Q: The target is the 60S ribosomal protein L27 from Microsporidia.

Target sequence: MLFEENTIVVVLKGRFAGKKGIVVSVSEDKNRYTVIGIEKMPKPVKEDMNEKLKQKFLKMKTFIKTYNGGHILATRFKSDIKLSGIDFAKLTSAEERKKVSELVKNTFDNAIKQKKSPWLFSKLKI

Starting binder sequence: SNSEEKAFMEMEDVLVKLAKKSPKIRKELKKYASQPEVIFEILLQQGVPEEYVEIIRKDPELAKDLERLIRMILALLSQ

Here is the predicted structure of the unmutated complex.
């Protein structure tokens, strides 16, 4: 199996084509891969920006989606980002999805601050 | 490692810019995607630091990842 947990991948098809993410779950039959990824990166802020614009630029948007293995490209890069305590199988309600999405966003924000996984957080400028 | 990822990021930026310029360049990149020394020469001409190219050159698995990156860029631009 080329795709294991913590593998950094690029989405090839669908809404998030061209976006990067991390495999966080692999199905038992190894055909389905749950990916957490970055839809929109925070933008650099400048000293002359008002506070409302600064907050808009600092917002990161993430996604959580399950893909067939042929719809993502595996890389050799592995994430050292840990997402312990998150059960992606319990995303059955909008409240649970919102809660998990906030945890993912916070984890990625911290990883950026710690300068972890720089390729994951670089935008493919297609 | 972080240095490998940074080299990959720089090459990614250059390859995307090249591929966007014209269909002729996309055809050239597709032709040479599996020939890493040709790709390295192109990247050096585009200003990628030699130390980044050497990181990829020394690791055949990264060279394979570079080929996959090129093919991914071309596939995404054809959508």
């Amino acid at each position: 199996m080329l795709f294991e947990e913590n593998t950094i991948v690029v989405v090839l098809k669908g809404r998030f084509a061209g976006k990067k993410g991390i495999v966080v779950s692999v199905s038992e039959d190894k055909n389905r891969y749950t990916v957490i990824g970055i839809e929109k990166m925070p933008k650099p802020v400048k000293e002359d920006m008002n506070e409302k614009l600064k907050q808009k630029f600092l917002k990161m948007k993430t996604f959580i989606k399950t893909y067939n293995g042929g719809h993502i490209l595996a890389t050799r890069f592995k994430s050292d980002i840990k997402l312990s305590g998150i059960d992606f199988a319990k995303l059955t309600s909008a409240e649970e999805r919102k809660k998990v999405s906030e945890l993912v966003k916070n984890t990625f924000d911290n990883a950026i601050k710690q300068k972890k996984s720089p390729w994951l957080f670089s935008k493919l400028k297609i | 490692s972080n240095s490998e990822e940074k080299a990959f990021m720089e090459m990614e930026d250059v390859l995307v810019k090249l591929a966007k310029k014209s269909p002729k360049i996309r055809k050239e990149l597709k032709k040479y995607a599996s020939q890493p020394e040709v790709i390295f020469e192109i990247l050096l001409q585009q200003g990628v630091p030699e130390e980044y190219v050497e990181i990829i050159r020394k690791d055949p698995e990264l060279a394979k990842d570079l080929e996959r990156l090129i093919r991914m860029i071309l596939a995404l631009l054809s959508q």

A: Every structure and change in binding described here is predicted by computation, not measured.

Q: The first step is M9T. In the binder's first helix, M9 rests against target P118, W119 and S122. What's the likely effect?

A: Likely a gain in binding, so M9T enters the working design. T9 touches only S122, while binder D13 gains a salt bridge with target K125. The shorter side chain may let the helix settle in a way that brings those charges together.

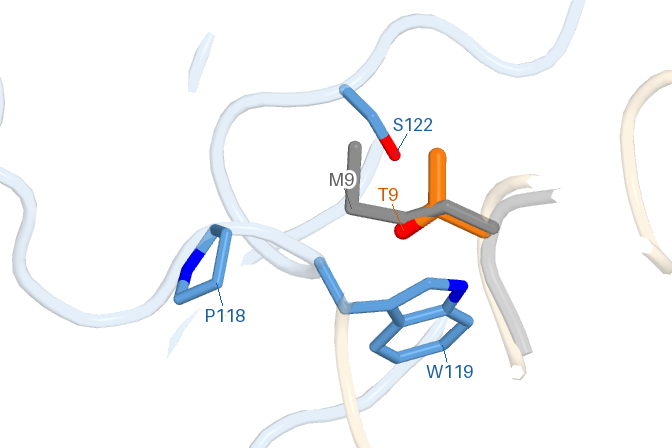
M9T beside target P118, W119 and S122, with the old side chain in gray, the new one in orange and target residues in blue. Throughout, dashed lines are the polar contacts of just the one model drawn; the text counts only contacts that most of the models share.

Q: Binder L76, in helix 5, lies against target L12, A17, G18 and I126. Is L76N likely to strengthen binding?

A: No, it probably weakens it greatly, and L76 stays. The variant cannot be placed on the target with confidence. This patch is largely nonpolar and presumably suits leucine's shape and greasiness better than a polar amide.

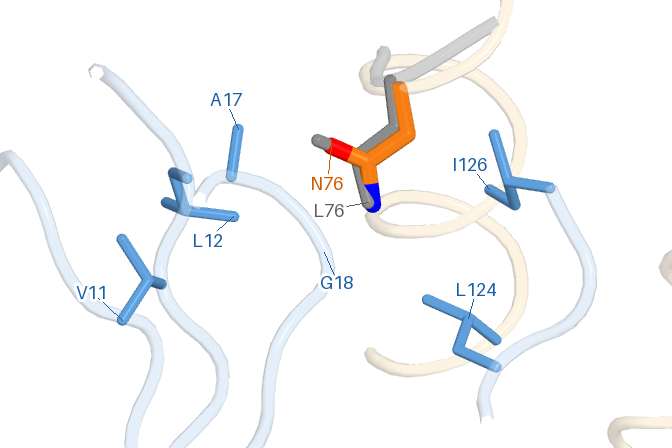
L76N laid onto the earlier design's pose, near target L12, A17, G18 and I126.

Q: In helix 1, binder E12 forms a salt bridge with target K20, hydrogen bonds to W119 and touches both W119 and L124. How does E12R alter the interaction?

A: The predicted interaction is sharply diminished, so E12 is kept. No reliable bound arrangement emerges. Arginine would put a positive charge beside target K20, probably turning attraction into repulsion.

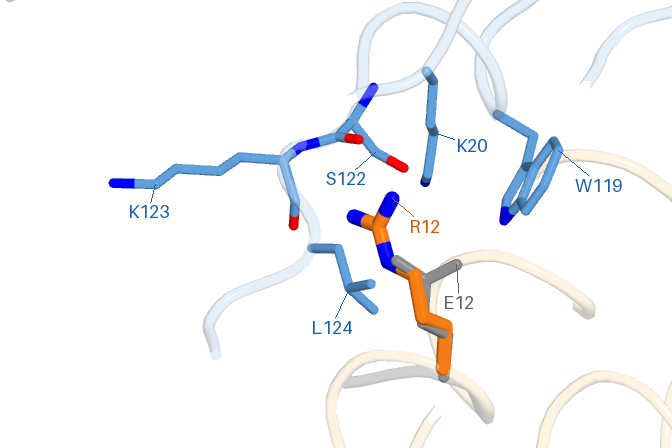
E12R overlaid on the earlier design's pose, with target K20, W119 and L124.

Q: Binder E5, also in helix 1, nestles among target F77, S117, P118 and W119 and hydrogen bonds to the W119 backbone. Does E5Y cost us anything in binding?

A: Yes, much of the predicted binding is lost, and the substitution is dropped. The binder's position becomes uncertain. A tyrosine ring is probably too bulky here and poorly placed to reproduce the carboxylate's hydrogen bond.

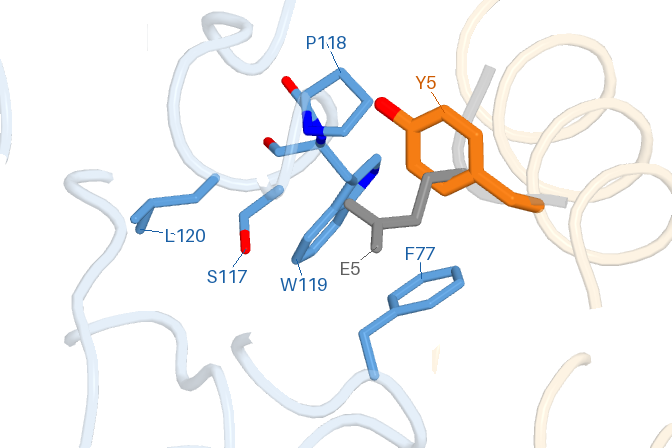
E5Y among target F77, S117, P118 and W119.

Q: Binder R68, in helix 5, leans on target L73. What's the likely effect of R68K?

A: Likely a gain in binding, and it joins M9T in the working design. K68 touches the same L73 and keeps the positive charge, so the contacts do not explain the gain. Lysine's slimmer tip may simply be easier to accommodate.

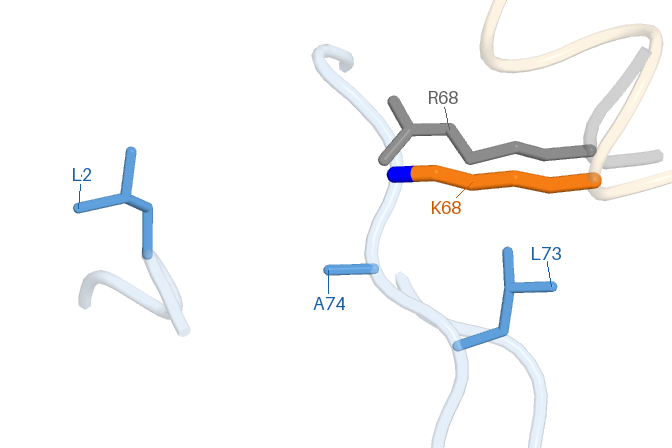
R68K beside target L73 and A74.

Q: Earlier in helix 5, binder L62 sits against target R76 and F77. Is L62Y likely to strengthen binding?

A: No, it probably weakens it severely, so leucine remains. There is no dependable model of this complex. The space beside R76 and F77 may fit a compact aliphatic group but not a long, rigid aromatic one.

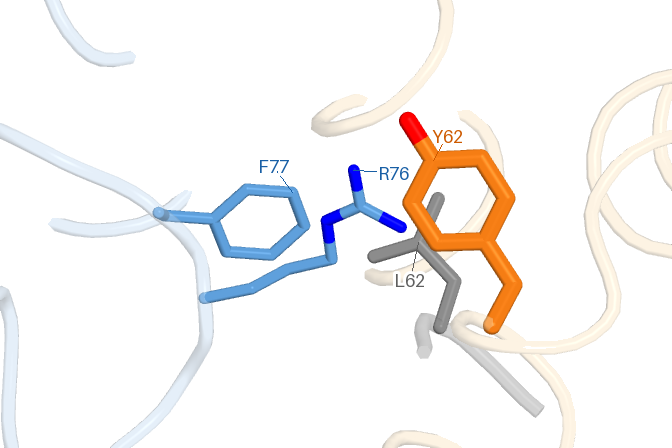
L62Y next to target R76 and F77.

Q: In the working design, binder L76 now touches target A17 and I126. How does L76Y alter the interaction?

A: The interaction is predicted to be greatly diminished, and L76 is retained. The variant has no convincing placement. Since both small, polar asparagine and large, aromatic tyrosine fare badly, the site seems to need a nonpolar side chain of about leucine's size.

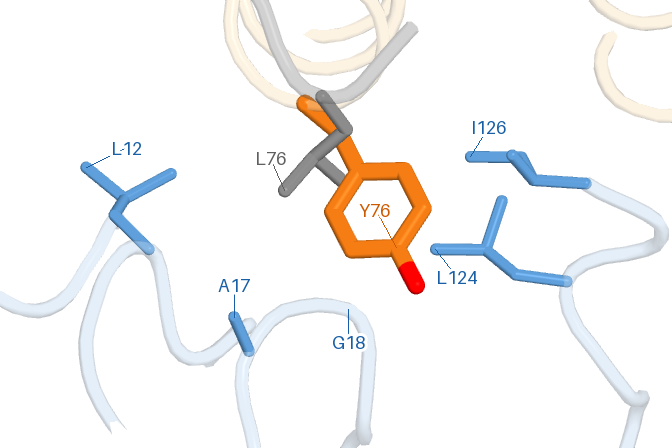
L76Y with target L12, A17, G18 and I126.

Q: Binder E4, in helix 1, only grazes target R76 and F77. Does E4W cost us anything in binding?

A: Yes, a large loss is predicted, so E4 stays. How the variant would sit is unclear, and glutamate's faint contacts hardly account for so large an effect. The bulky indole might intrude on neighbouring contacts around R76 and F77.

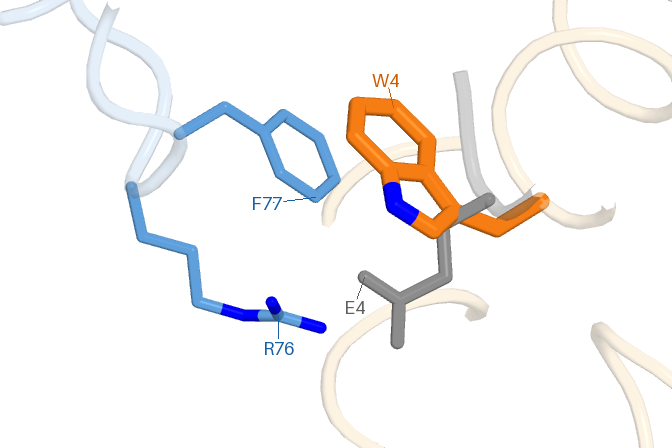
E4W beside target R76 and F77.

Q: At the start of helix 1, binder N2 hydrogen bonds to the backbone of target K115 and touches P118. What's the likely effect of N2D?

A: Likely a loss in binding, and N2 is kept. D2 still meets P118, but the hydrogen bond is gone. Asparagine's amide can donate a hydrogen to a backbone carbonyl, whereas charged aspartate cannot, which may explain the difference.

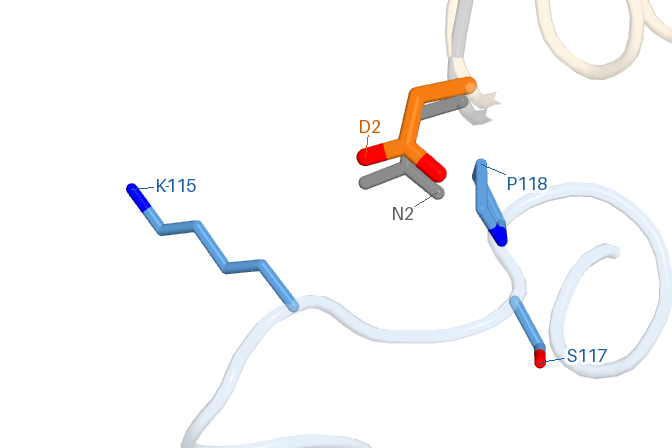
N2D near target K115, S117 and P118.

Q: Binder E5 still contacts target F77, S117, P118 and W119, with its hydrogen bond to the W119 backbone. Is E5L likely to strengthen binding?

A: No, it probably weakens it a great deal, and the working design is unchanged. No trustworthy complex is predicted. Leucine offers nonpolar surface to the nearby rings, but its side chain cannot accept a hydrogen bond, suggesting that packing alone is not enough here.

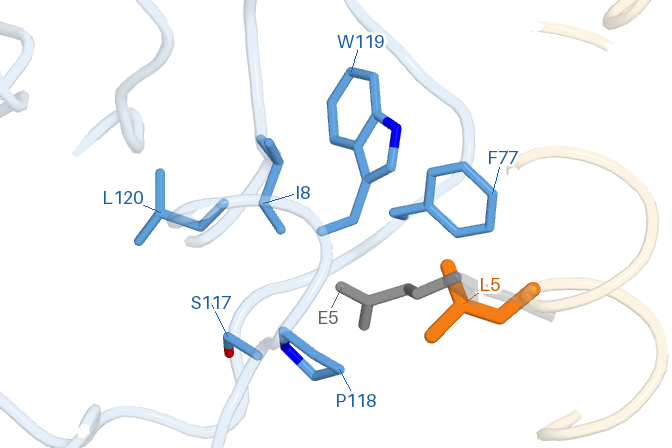
E5L among target F77, S117, P118 and W119.

Q: Binder E12 still pairs with target K20, hydrogen bonds to W119 and touches L124. How does E12K alter the interaction?

A: The modelled interaction is heavily diminished, so E12 stays. As with arginine, the binder finds no well-defined position. Both positive replacements point to the same inference: this spot needs an acidic group that complements target K20 and accepts a hydrogen bond from W119.

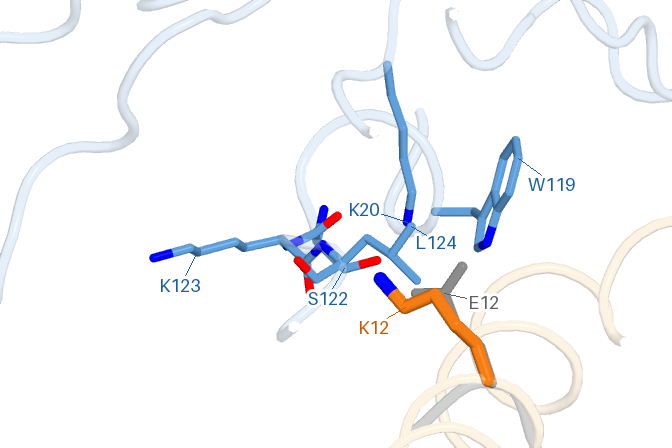
E12K laid onto the earlier design's pose, with target K20, W119 and L124.

Q: Binder F8, in helix 1, presses against target F77 and W119. Does F8I cost us anything in binding?

A: Yes, binding is expected to fall, and F8 is retained. I8 touches the same two residues and binder L69 gains contact with target W119, but binder D13 loses its salt bridge to target K125. A broad phenyl ring probably fills the space by these aromatics better than branched isoleucine does.

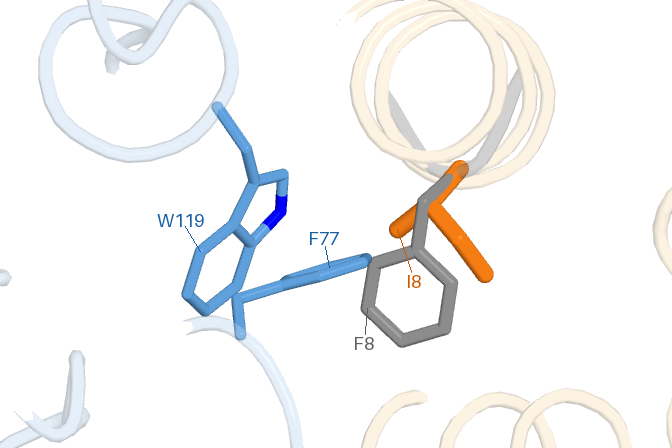
F8I against target F77 and W119.

Q: Binder M72, in helix 5, reaches target V10, L12, L73 and L124. What's the likely effect of M72A?

A: Likely a large gain in binding, and it is carried forward with M9T and R68K. A72 only brushes target L12 and L73, but contacts appear elsewhere. Binder E4 forms a salt bridge with target R76, binder E61 rests against that same arginine, and binder K68 hydrogen bonds to the backbone of target A74. Methionine may act as a wedge whose removal lets the binder seat better.

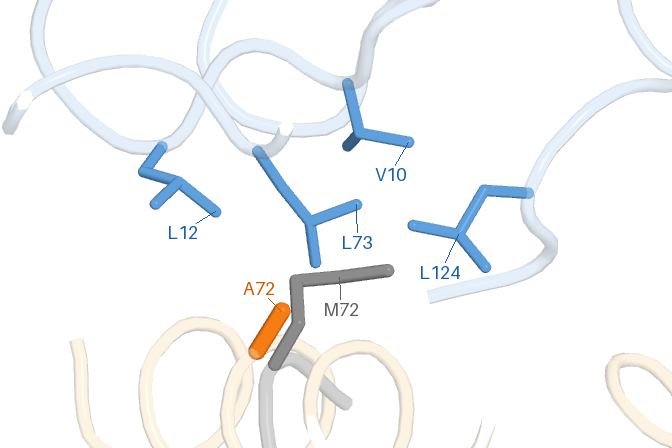
M72A facing target V10, L12, L73 and L124.

Q: Binder D65, in helix 5, touches target T75 and hydrogen bonds to the R76 backbone. Is D65E likely to strengthen binding?

A: No, it probably weakens it, so D65 stays. E65 keeps both contacts and adds packing against R76. However, binder E4 parts from target F77, binder K20 from target I126, and binder E61 from target R76. Holding the same hydrogen bond with a longer side chain may nudge the binder out of position.

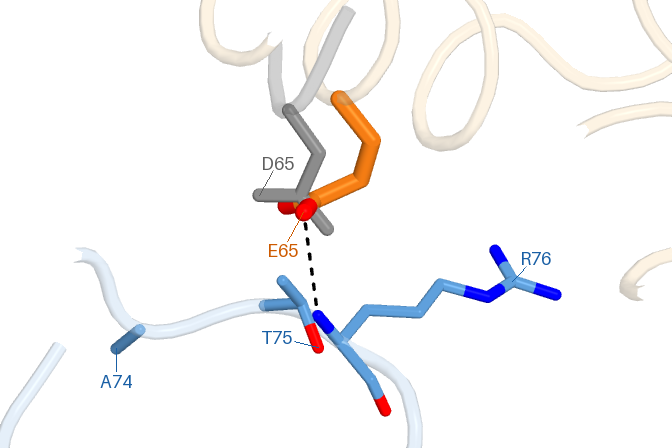
D65E alongside target A74, T75 and R76.

Q: Binder E5 keeps its place among target F77, S117, P118 and W119, bonded to the W119 backbone. How does E5K alter the interaction?

A: The interaction is expected to be strongly diminished, and glutamate remains. The bound arrangement is unresolved. Lysine reverses the charge, and its side chain cannot accept a hydrogen bond. Together with tyrosine and leucine, it suggests a need for both glutamate's shape and its carboxylate.

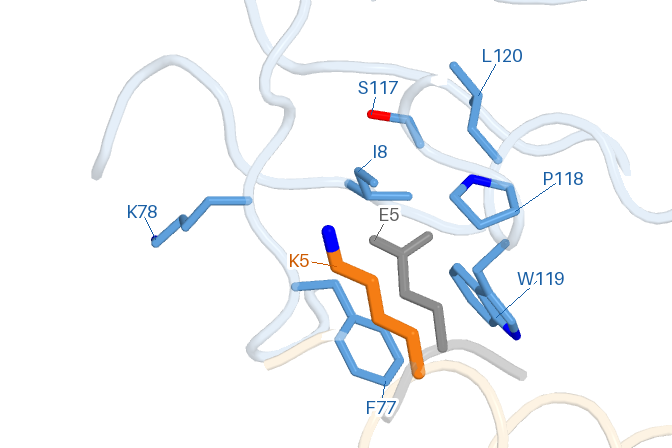
E5K among target F77, S117, P118 and W119.

Q: Binder L62 continues to lie against target R76 and F77. Does L62W cost us anything in binding?

A: Yes, predicted binding drops steeply, so L62 is kept. W62 touches the same pair, and binder D65 gains packing against R76. But binder E4 loses its salt bridge to R76 and its contact with F77, and binder N2 leaves target P118. As suspected for tyrosine, a large ring seems to crowd the site, here perhaps displacing the start of helix 1.

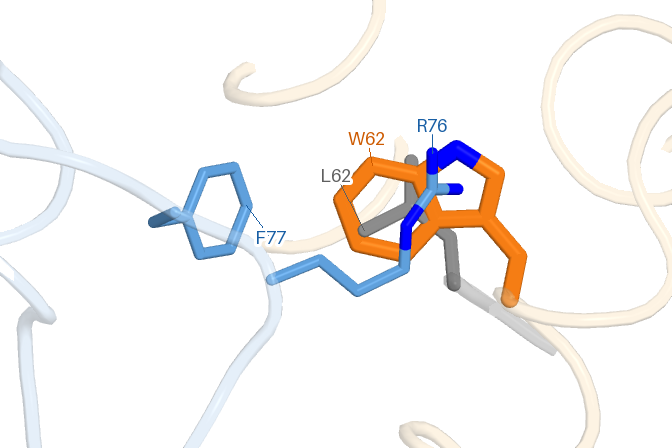
L62W next to target R76 and F77.

Q: Binder D59, in the loop before helix 5, lies against target R76 and forms a salt bridge with it. What's the likely effect of D59E?

A: Likely no real change, and the working design keeps D59. E59 has no consistent contact with the target, and binder E4 also loses its salt bridge to R76. These charge pairs apparently contribute little, perhaps because water competes for them.

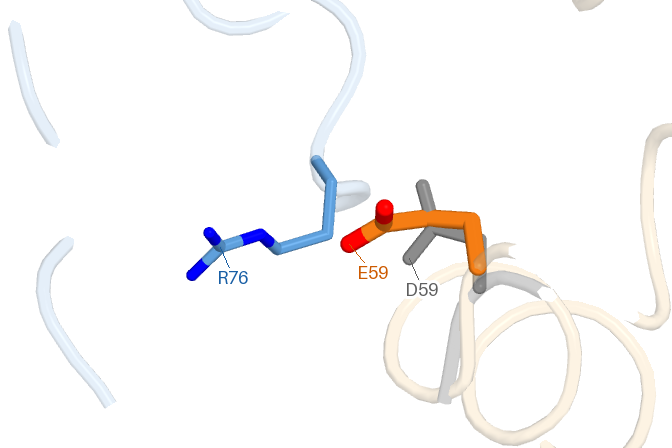
D59E near target R76.

Q: In the working design, binder E4 has its salt bridge with target R76 and touches F77. Is E4Q likely to strengthen binding?

A: No, it is probably neutral, so E4 stays. Q4 keeps the F77 contact and gives up the salt bridge. The charge therefore seems dispensable, which suggests that tryptophan's problem at this position is its bulk.

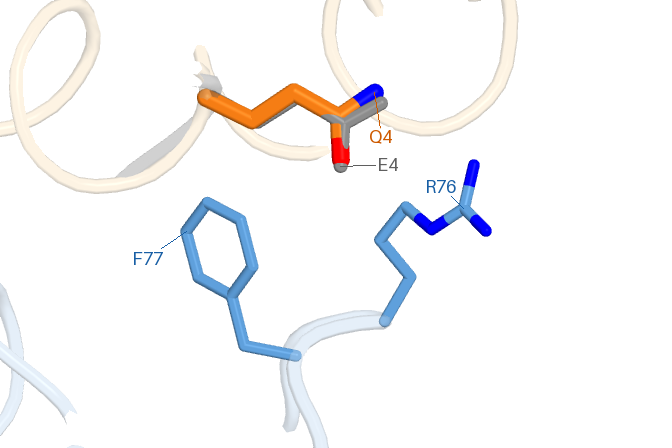
E4Q beside target R76 and F77.

Q: Near the end of helix 5, binder L77 touches target I126. How does L77P alter the interaction?

A: The predicted interaction is greatly diminished, and L77 remains. The variant has no credible fit on the target. Proline lacks the backbone hydrogen that a helix relies on, so it may distort this turn, disturbing neighbouring binder L76 as well as the contact with I126.

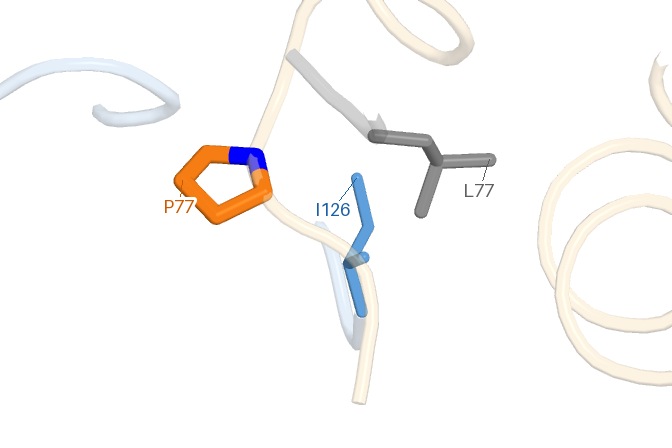
L77P beside target I126.

Q: Which design comes out best overall?

A: The one carrying M9T, R68K and M72A. It is predicted to bind far better than the starting design, and its interface is modelled with confidence.

Final binder sequence: SNSEEKAFTEMEDVLVKLAKKSPKIRKELKKYASQPEVIFEILLQQGVPEEYVEIIRKDPELAKDLEKLIRAILALLSQ

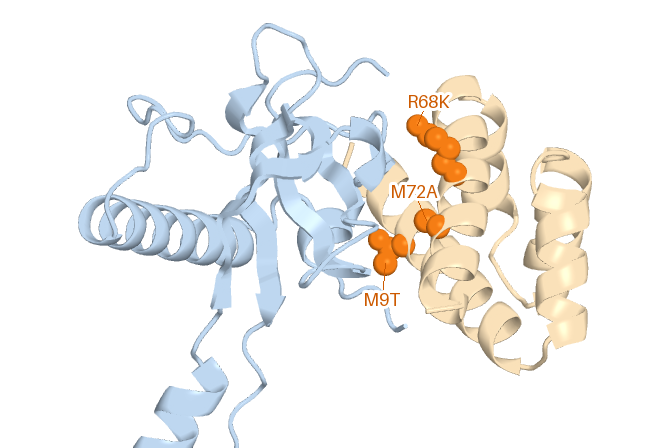
The whole final complex, with the target in pale blue, the binder in pale orange and the side chains from M9T, R68K and M72A as orange spheres.

Q: What does this target want from a binder?

A: On binder helix 1, the predictions favor glutamate at position 5 to hydrogen bond to the target W119 backbone, and glutamate at 12 to engage target K20 and W119. They also prefer phenylalanine at 8, against target F77 and W119, and asparagine over aspartate at 2.

On helix 5, they favor leucine at 62, beside target R76 and F77, and at 76, in the nonpolar patch around target A17 and I126. Position 65 does better with short aspartate reaching the target R76 backbone, and 77 with helix-friendly leucine. The predicted gains all come from smaller side chains: threonine at 9, lysine at 68 and especially alanine at 72. A residue that touches more of the target does not necessarily improve the overall fit.

The predictions argue against positive charge at binder positions 5 and 12, large rings at 4, 5, 62 and 76, a purely nonpolar side chain at 5, a polar amide at 76 and proline at 77. The salt bridges from binder positions 4 and 59 to target R76 appear optional, so the priority is to preserve E5, E12 and the closely fitted leucines without crowding them.